The binder covers a largely hydrophobic stretch of β-strands and a neighboring helix on its target, a BD-FAE-like domain-containing protein from Rotaria sp. Silwood2. All structures and binding outcomes here are computed predictions, not measurements.

Target sequence: MIVKILKNLNKNIIFIHVCIGDLYPNDDKCIAYKYGPDPIQVIDCHLPKGPYAPIVVLLIHGGFWNSIYNRSIENAVGNDLLRFKIVVCNLDYRSIGNGGDYPNTFYDVANGTDLIRTIAKEHGFNSNRVIVVGHSAGGQLGGYITGRFRLTPDQPGYSTNPLRPIAFVSQAGVNNMWDGADQANETGSGAVISFLGGPYQTYPERYLLSSLAASSNLSVKFV

Starting minibinder, 63 residues: MEGLSEEEKLAILPIAVRFYKDVKGEDYEVDEDDTNEEAMKKIIKTMREELGDNVNLIVVKDN

The predicted pose of the binder on its target:
């Protein structure tokens, strides 16, 4: 267990963010960073015993953009990757029910992702080769992260220097949010509409933002 | 896989193998006699043929 060290100042407040290292038996070190004031605004980087593989994996969990799910649902995936000496950063975010949805979830994944460079510099791993791995709703968020370099200053998660992954792996990811909203049988379409705050007729810019990595002009698929 | 170095391609194999397990409910069997290149080709073929649209790889390139 790695406890984040809090520095004492006048009238000290001690925040302890506990990395869930016991759920990652293959990590050597867990480094937990908060990127915002909400307890869910965290990213955990798990370092295997070195030397490290030449890539870092950013894991983005799914769960219909609903706050009943958190980063722990990806623990088994992360732990398996550590066996191959891959540094794994497991990202959490606010979602529907705990202050997320548009735009806050987009801000959160952008901010947490960009912290990887800081964590890497402070803890001695290379963040130049990040592969984003997203499952389900996390696949949609991974697509957004992958396309962030195209954002304009008025779009949520814009940065002059966003972290640029070298590849994106999507497992059952929502690649086209328009199709997700149009499905007549509802459970999937309800989640997309809830997450983006309405249908694409009302918020076309939100659907465009959330589907950036689905652009065929910038991708190579093998599956 | 175009646009990735051979070193980067080899780092994706564990991700693909893990997702094979998640989709199929069983471990992917690697032939111990395969070179890394041979194993990669077999896994990519298997991902394409058996996983279909369940797993997608998108190589990010600068425009």

The binder's first helix sets Ile12, Ile15 and Phe19 against a target patch formed by Ile131, Val133 and Val169, while its Glu8 and Arg18 form salt bridges with target Arg129 and Asp80. Along the binder's strand, Asn56, Ile58 and Val60 pair backbones with target Ser170, Phe168 and Ile166. Each trial alters the template, meaning the best design so far, and is compared with it.

Trial 1 combines p.Leu51Pro, p.Val59Leu and p.Asp62Glu, and predicted affinity is essentially unchanged. Binder position 51 has no lasting target contact, and position 59 only grazes the surface with either side chain. Binder Glu62 loses the aspartate's salt bridge to target Arg164, suggesting that this pairing is dispensable.

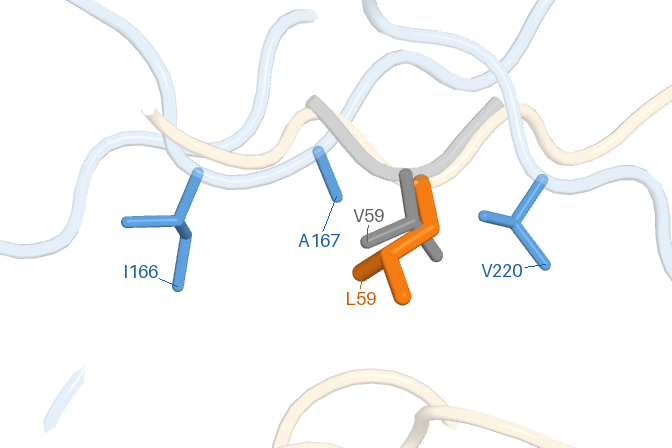
The p.Val59Leu substitution, with the old side chain gray, the new one orange, and target Ile166, Ala167 and Val220 blue. Each close-up shows one of several predicted models, with close polar atoms joined by dashes; the text follows the consensus of the predictions, so the two can differ.

In trial 2, p.Ile15Val, p.Val55Ile and p.Leu57Ile leave the design level with the template. Binder Val15 still meets target Val133 and Val169, and both new isoleucines also reach Val169. These exchanges among branched hydrophobic residues appear tolerated, but the added contacts bring no net benefit.

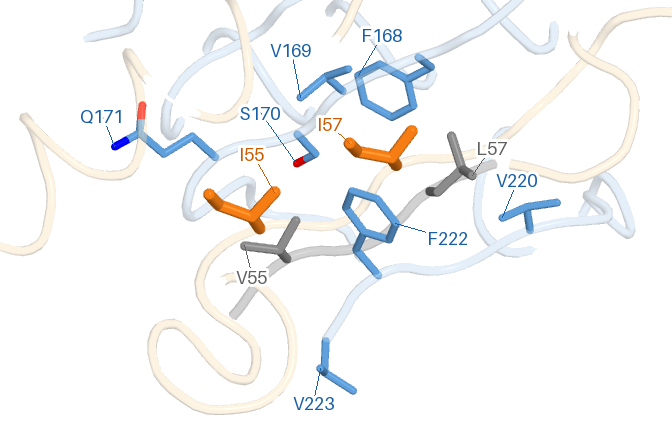
Substitutions p.Leu57Ile and p.Val55Ile beside target Phe168, Val169, Ser170 and Val223.

Trial 3, p.Lys61Asp, is neither favored nor disfavored by the calculation. Unlike the lysine, the aspartate rests against target Ser219 and shares a backbone hydrogen bond with it. Such a bond requires no particular charge, and the starting design remains the template.

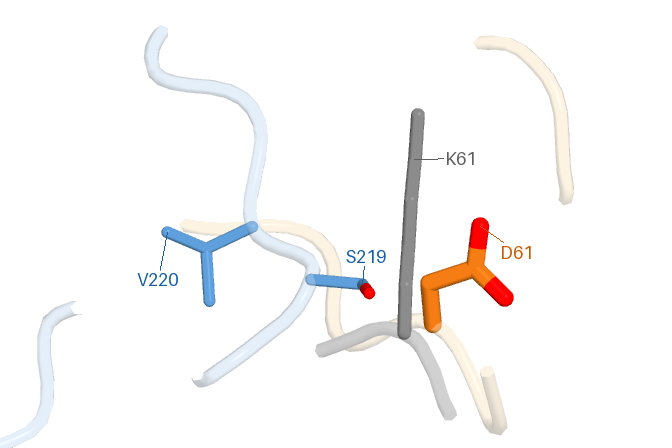
The site of p.Lys61Asp, with target Ser219 and Val220.

With p.Asp53Val in trial 4, predicted affinity increases. The aspartate, in a binder loop, has no persistent partner, and valine only brushes target Gln171 and Ala172. Removing an unpaired charge near the interface may help, though the contacts offer little explanation. Val53 joins the template.

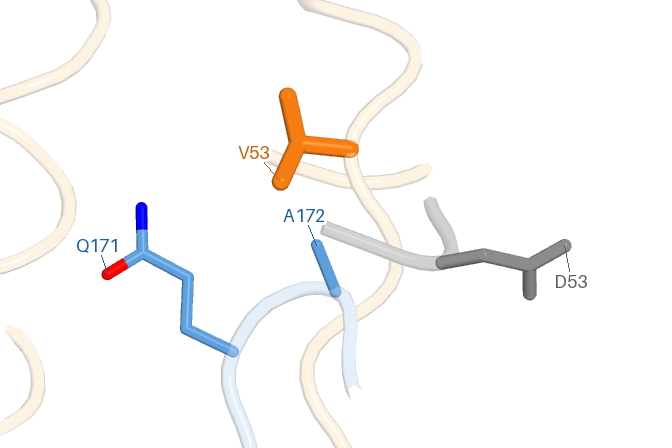
Substitution p.Asp53Val near target Gln171 and Ala172, with the old binder overlaid on the new pose.

Trial 5 introduces p.Ile58Glu and gives a poorer predicted binder. The strand keeps its backbone bond to target Phe168 but loses side-chain packing against Phe168, Val220 and Phe222. A carboxylate is costly to strip of water and probably suits this nonpolar patch badly.

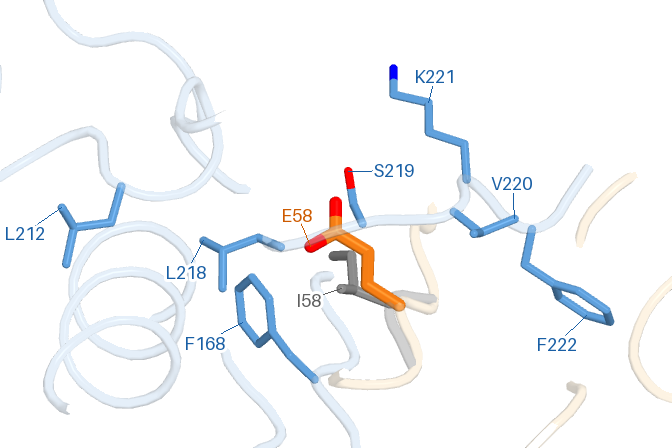
Substitution p.Ile58Glu among target Phe168, Leu212, Val220 and Phe222.

Trial 6, p.Glu7Asn, is predicted to bind about as well as the template. On the binder's first helix, glutamate leans on target Pro54, whereas asparagine merely skims target Ile55. The lost contact seems to contribute little.

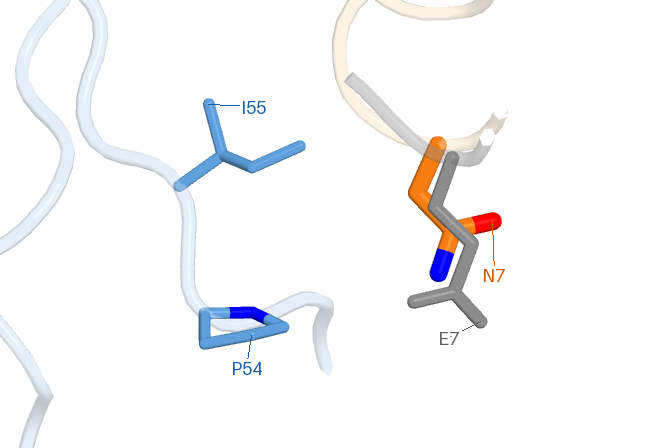
Target Pro54 and Ile55 beside p.Glu7Asn.

Trial 7 brings together p.Glu8Asn, p.Lys41Arg and p.Leu57Ala, and is far inferior by the score. The variant cannot be placed reliably, so its contacts are unknown. In the template, Glu8 pairs with target Arg129, while Lys41 and Leu57 lie against target Val223. Losing the charge or the leucine's bulk could matter, but their effects cannot be separated.

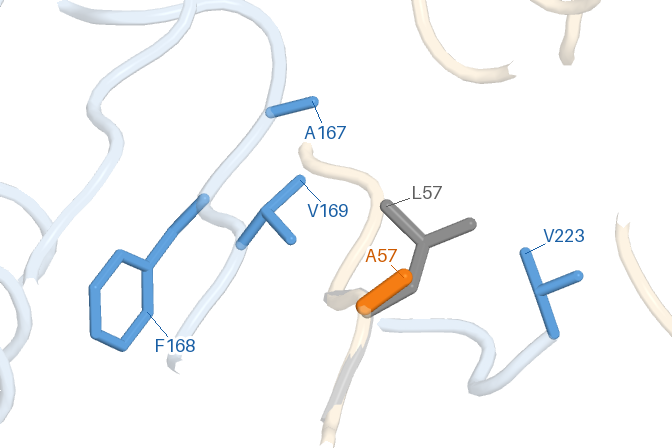
The site of p.Leu57Ala, with target Ala167, Phe168, Val169 and Val223.

In trial 8, p.Ala16Leu increases predicted affinity greatly. Alanine makes no sustained target contact, and leucine only just reaches target Val169, which hardly accounts for so large an effect. The larger side chain may fill space beside the binder's first helix and steady it. Leu16 is carried forward.

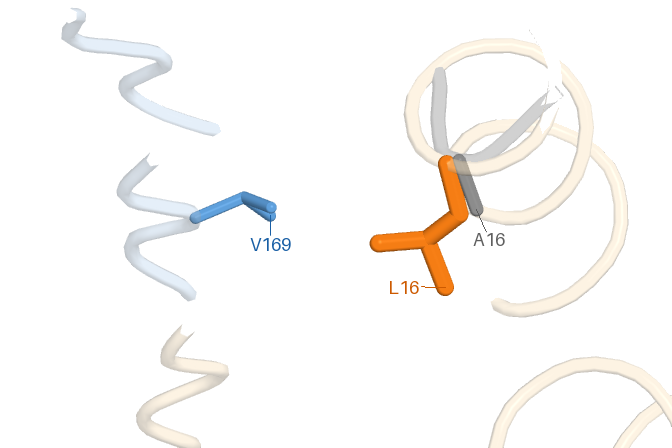
Substitution p.Ala16Leu next to target Val169.

Trial 9, p.Asn54Phe, is disfavored by the calculation. This binder loop residue keeps its backbone bond to target Ala172, but the ring finds nothing on the target to cover. Elsewhere, binder Glu7 loses contacts, including a salt bridge to target Arg129. Asparagine may better suit the loop's shape, since it adopts backbone angles that phenylalanine rarely does.

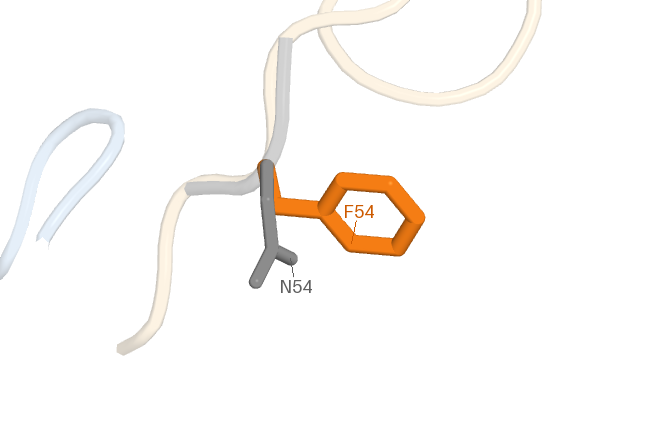
A close view of p.Asn54Phe.

Trial 10 makes p.Glu8Asp, and predicted affinity holds steady. The shorter acid retains both the salt bridge to target Arg129 and the contact with target Ile166, so either length seems adequate. The template stays as it is.

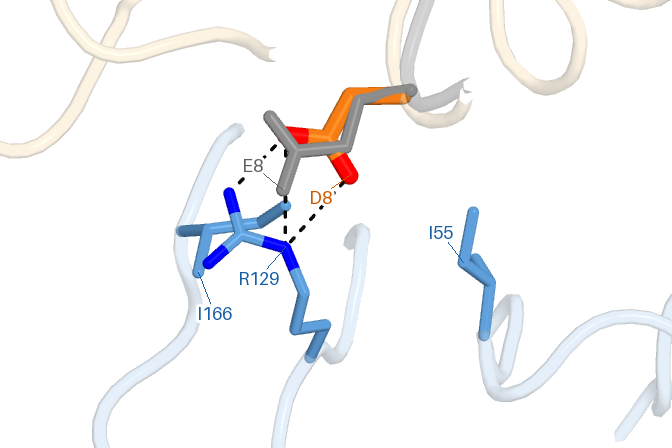
Substitution p.Glu8Asp with target Ile55, Arg129 and Ile166.

Trial 11 joins p.Glu8Asp with p.Met40Ile and p.Lys61Tyr, yielding a better predicted binder. Binder Asp8 keeps its salt bridge, and position 40, in the second helix, has no regular target contact before or after. Binder Tyr61 preserves the backbone bond to target Ser219, adds a backbone-mediated bond to target Arg164, and lies against target Ser219 and Lys221. Because p.Glu8Asp alone is neutral, the gain plausibly involves the tyrosine's packing, an internal effect of Ile40, or both. All three substitutions enter the template.

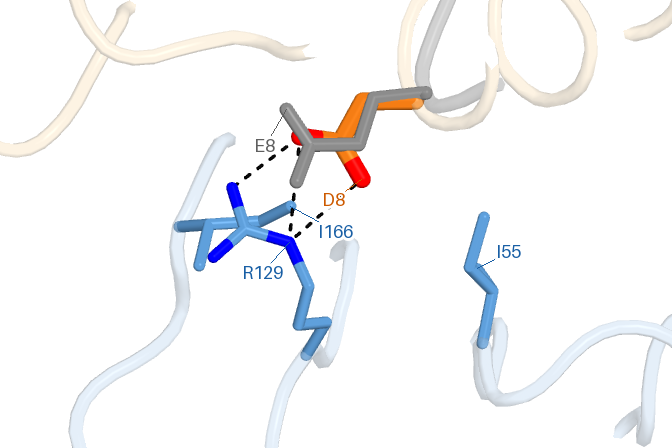
Target Ile55, Arg129 and Ile166 around p.Glu8Asp in this combination.

With p.Glu7Tyr, p.Arg18Ala and p.Arg48Lys in trial 12, predicted affinity decreases. Binder Ala18 gives up the salt bridge to target Asp80 and the hydrogen bond to the backbone of target Ala76. Binder Lys48 drops the arginine's bond to target Val223, and Tyr7 finds no stable partner. Losing the arginines' polar contacts is a likely cause, although no substitution is isolated.

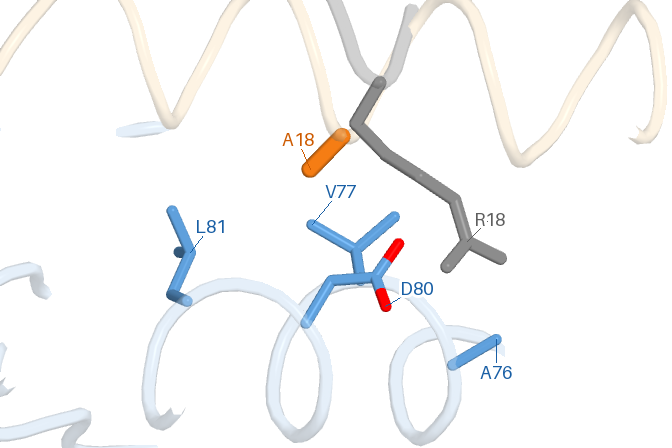
Substitution p.Arg18Ala facing target Ala76, Val77, Asp80 and Leu81.

Trial 13, p.Val60Ile, is about equal to the template by the score. Isoleucine maintains the strand's bond to target Ile166 and extends its packing to target Thr146 and Ala167. There appears to be room for an extra carbon but no reward for it, so valine stays.

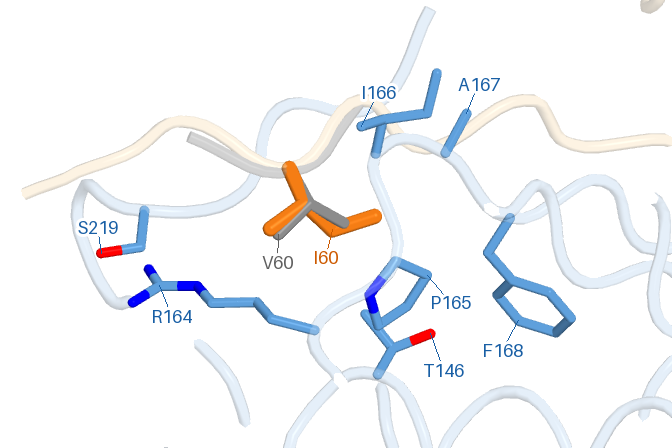
Substitution p.Val60Ile amid target Thr146, Pro165, Ile166 and Ala167.

Trial 14 combines p.Glu7Asp, p.Leu16Phe and p.Leu57Tyr, and is predicted to bind far worse. Both new rings press on target Val169, while binder positions 57 and 59 lose their backbone bonds to target Val223 and Lys221. Binder Asp7 makes only glancing contact where glutamate had packed. The two aromatics may crowd one spot and disturb strand pairing, though individual effects are unresolved.

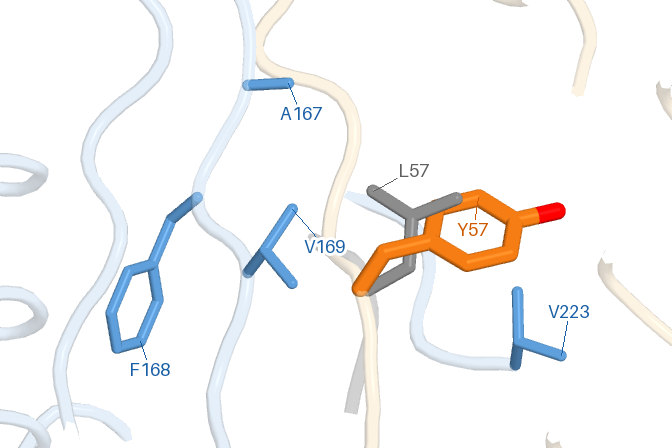
The site of p.Leu57Tyr, with target Ala167, Phe168, Val169 and Val223.

In trial 15, p.Leu4Ala is strongly disfavored by the calculation. This binder loop leucine sits in only light contact with target Arg129, Ile166 and Ala167, and alanine loses even that. Binder Gly3 and Ile12 also part from target Arg129 and Ile131, respectively. Leucine may therefore brace the start of the helix, since its direct contacts seem too faint to explain the drop.

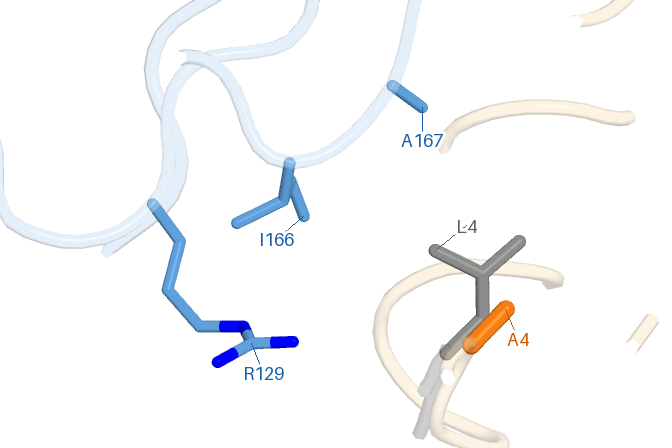
Substitution p.Leu4Ala near target Arg129, Ile166 and Ala167.

Trial 16 applies p.Ile12Val, p.Ile15Gln and p.Leu57Ile, producing a much poorer predicted binder. No dependable bound arrangement emerges. In the template, Ile12 covers target Ile131, Ile15 nestles among target Leu81, Val133 and Val169, and Leu57 pairs with target Val223. Since Ile57 is tolerated in trial 2, burying a polar glutamine is the leading suspect, though the smaller Val12 may contribute.

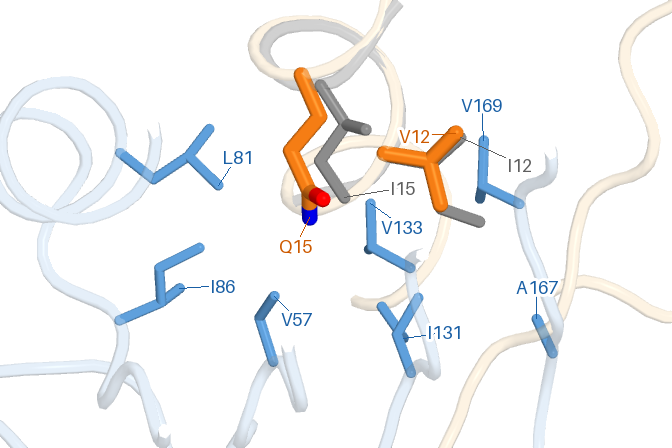
Substitutions p.Ile15Gln and p.Ile12Val overlaid on the earlier design's pose, with target Leu81, Ile131, Val133 and Val169.

Trial 17, p.Tyr61Leu, makes no appreciable difference to predicted affinity. Leucine keeps the backbone-mediated bonds to target Arg164 and Ser219 and still rests on Ser219, but no longer on target Lys221. An aromatic ring thus seems unnecessary here, and the template is retained.

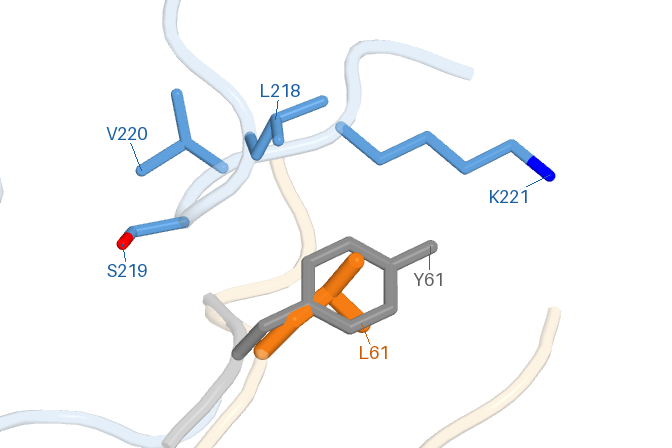
Substitution p.Tyr61Leu alongside target Leu218, Ser219, Val220 and Lys221.

The best design overall is that of trial 11, carrying p.Glu8Asp, p.Ala16Leu, p.Met40Ile, p.Asp53Val and p.Lys61Tyr. It is predicted to bind far better than the start, with a confidently modelled interface.

Final sequence: MEGLSEEDKLAILPILVRFYKDVKGEDYEVDEDDTNEEAIKKIIKTMREELGVNVNLIVVYDN

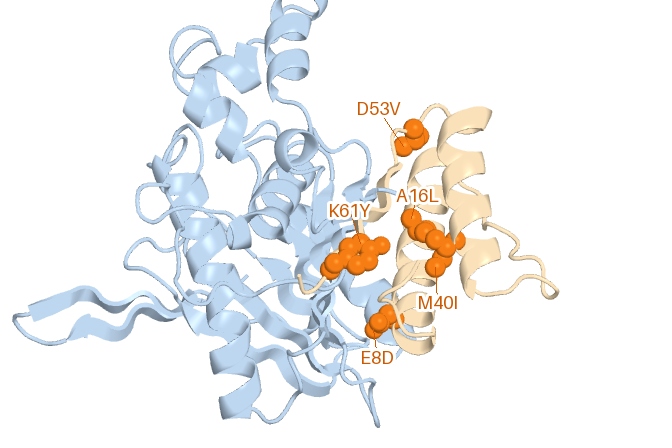
The final complex, with the target pale blue, the binder pale orange, and side chains that differ from the start as orange spheres.

Against this target, the predictions favor a binder with a hydrophobic helix face and a strand that pairs with the target's backbone on both sides. The binder's helix needs nonpolar residues like Ile12, Ile15 and Phe19, supported by leucines at positions 4 and 16, which matter far more than their light contacts suggest. Its strand does best with aliphatic side chains at 57, 58 and 60, flanked by Val53, Asn54, and tyrosine or leucine at 61. The favored designs also keep an acid at binder position 8 for target Arg129, and arginines at 18 and 48 for target Asp80 and the target's C-terminal backbone. The calculations argue against an acid at binder position 58, phenylalanine at 54 and alanine at 4 or 16. Less certainly, because the evidence comes from combined substitutions, they also disfavor a polar residue at 15, alanine at 57 and paired aromatics at 16 and 57.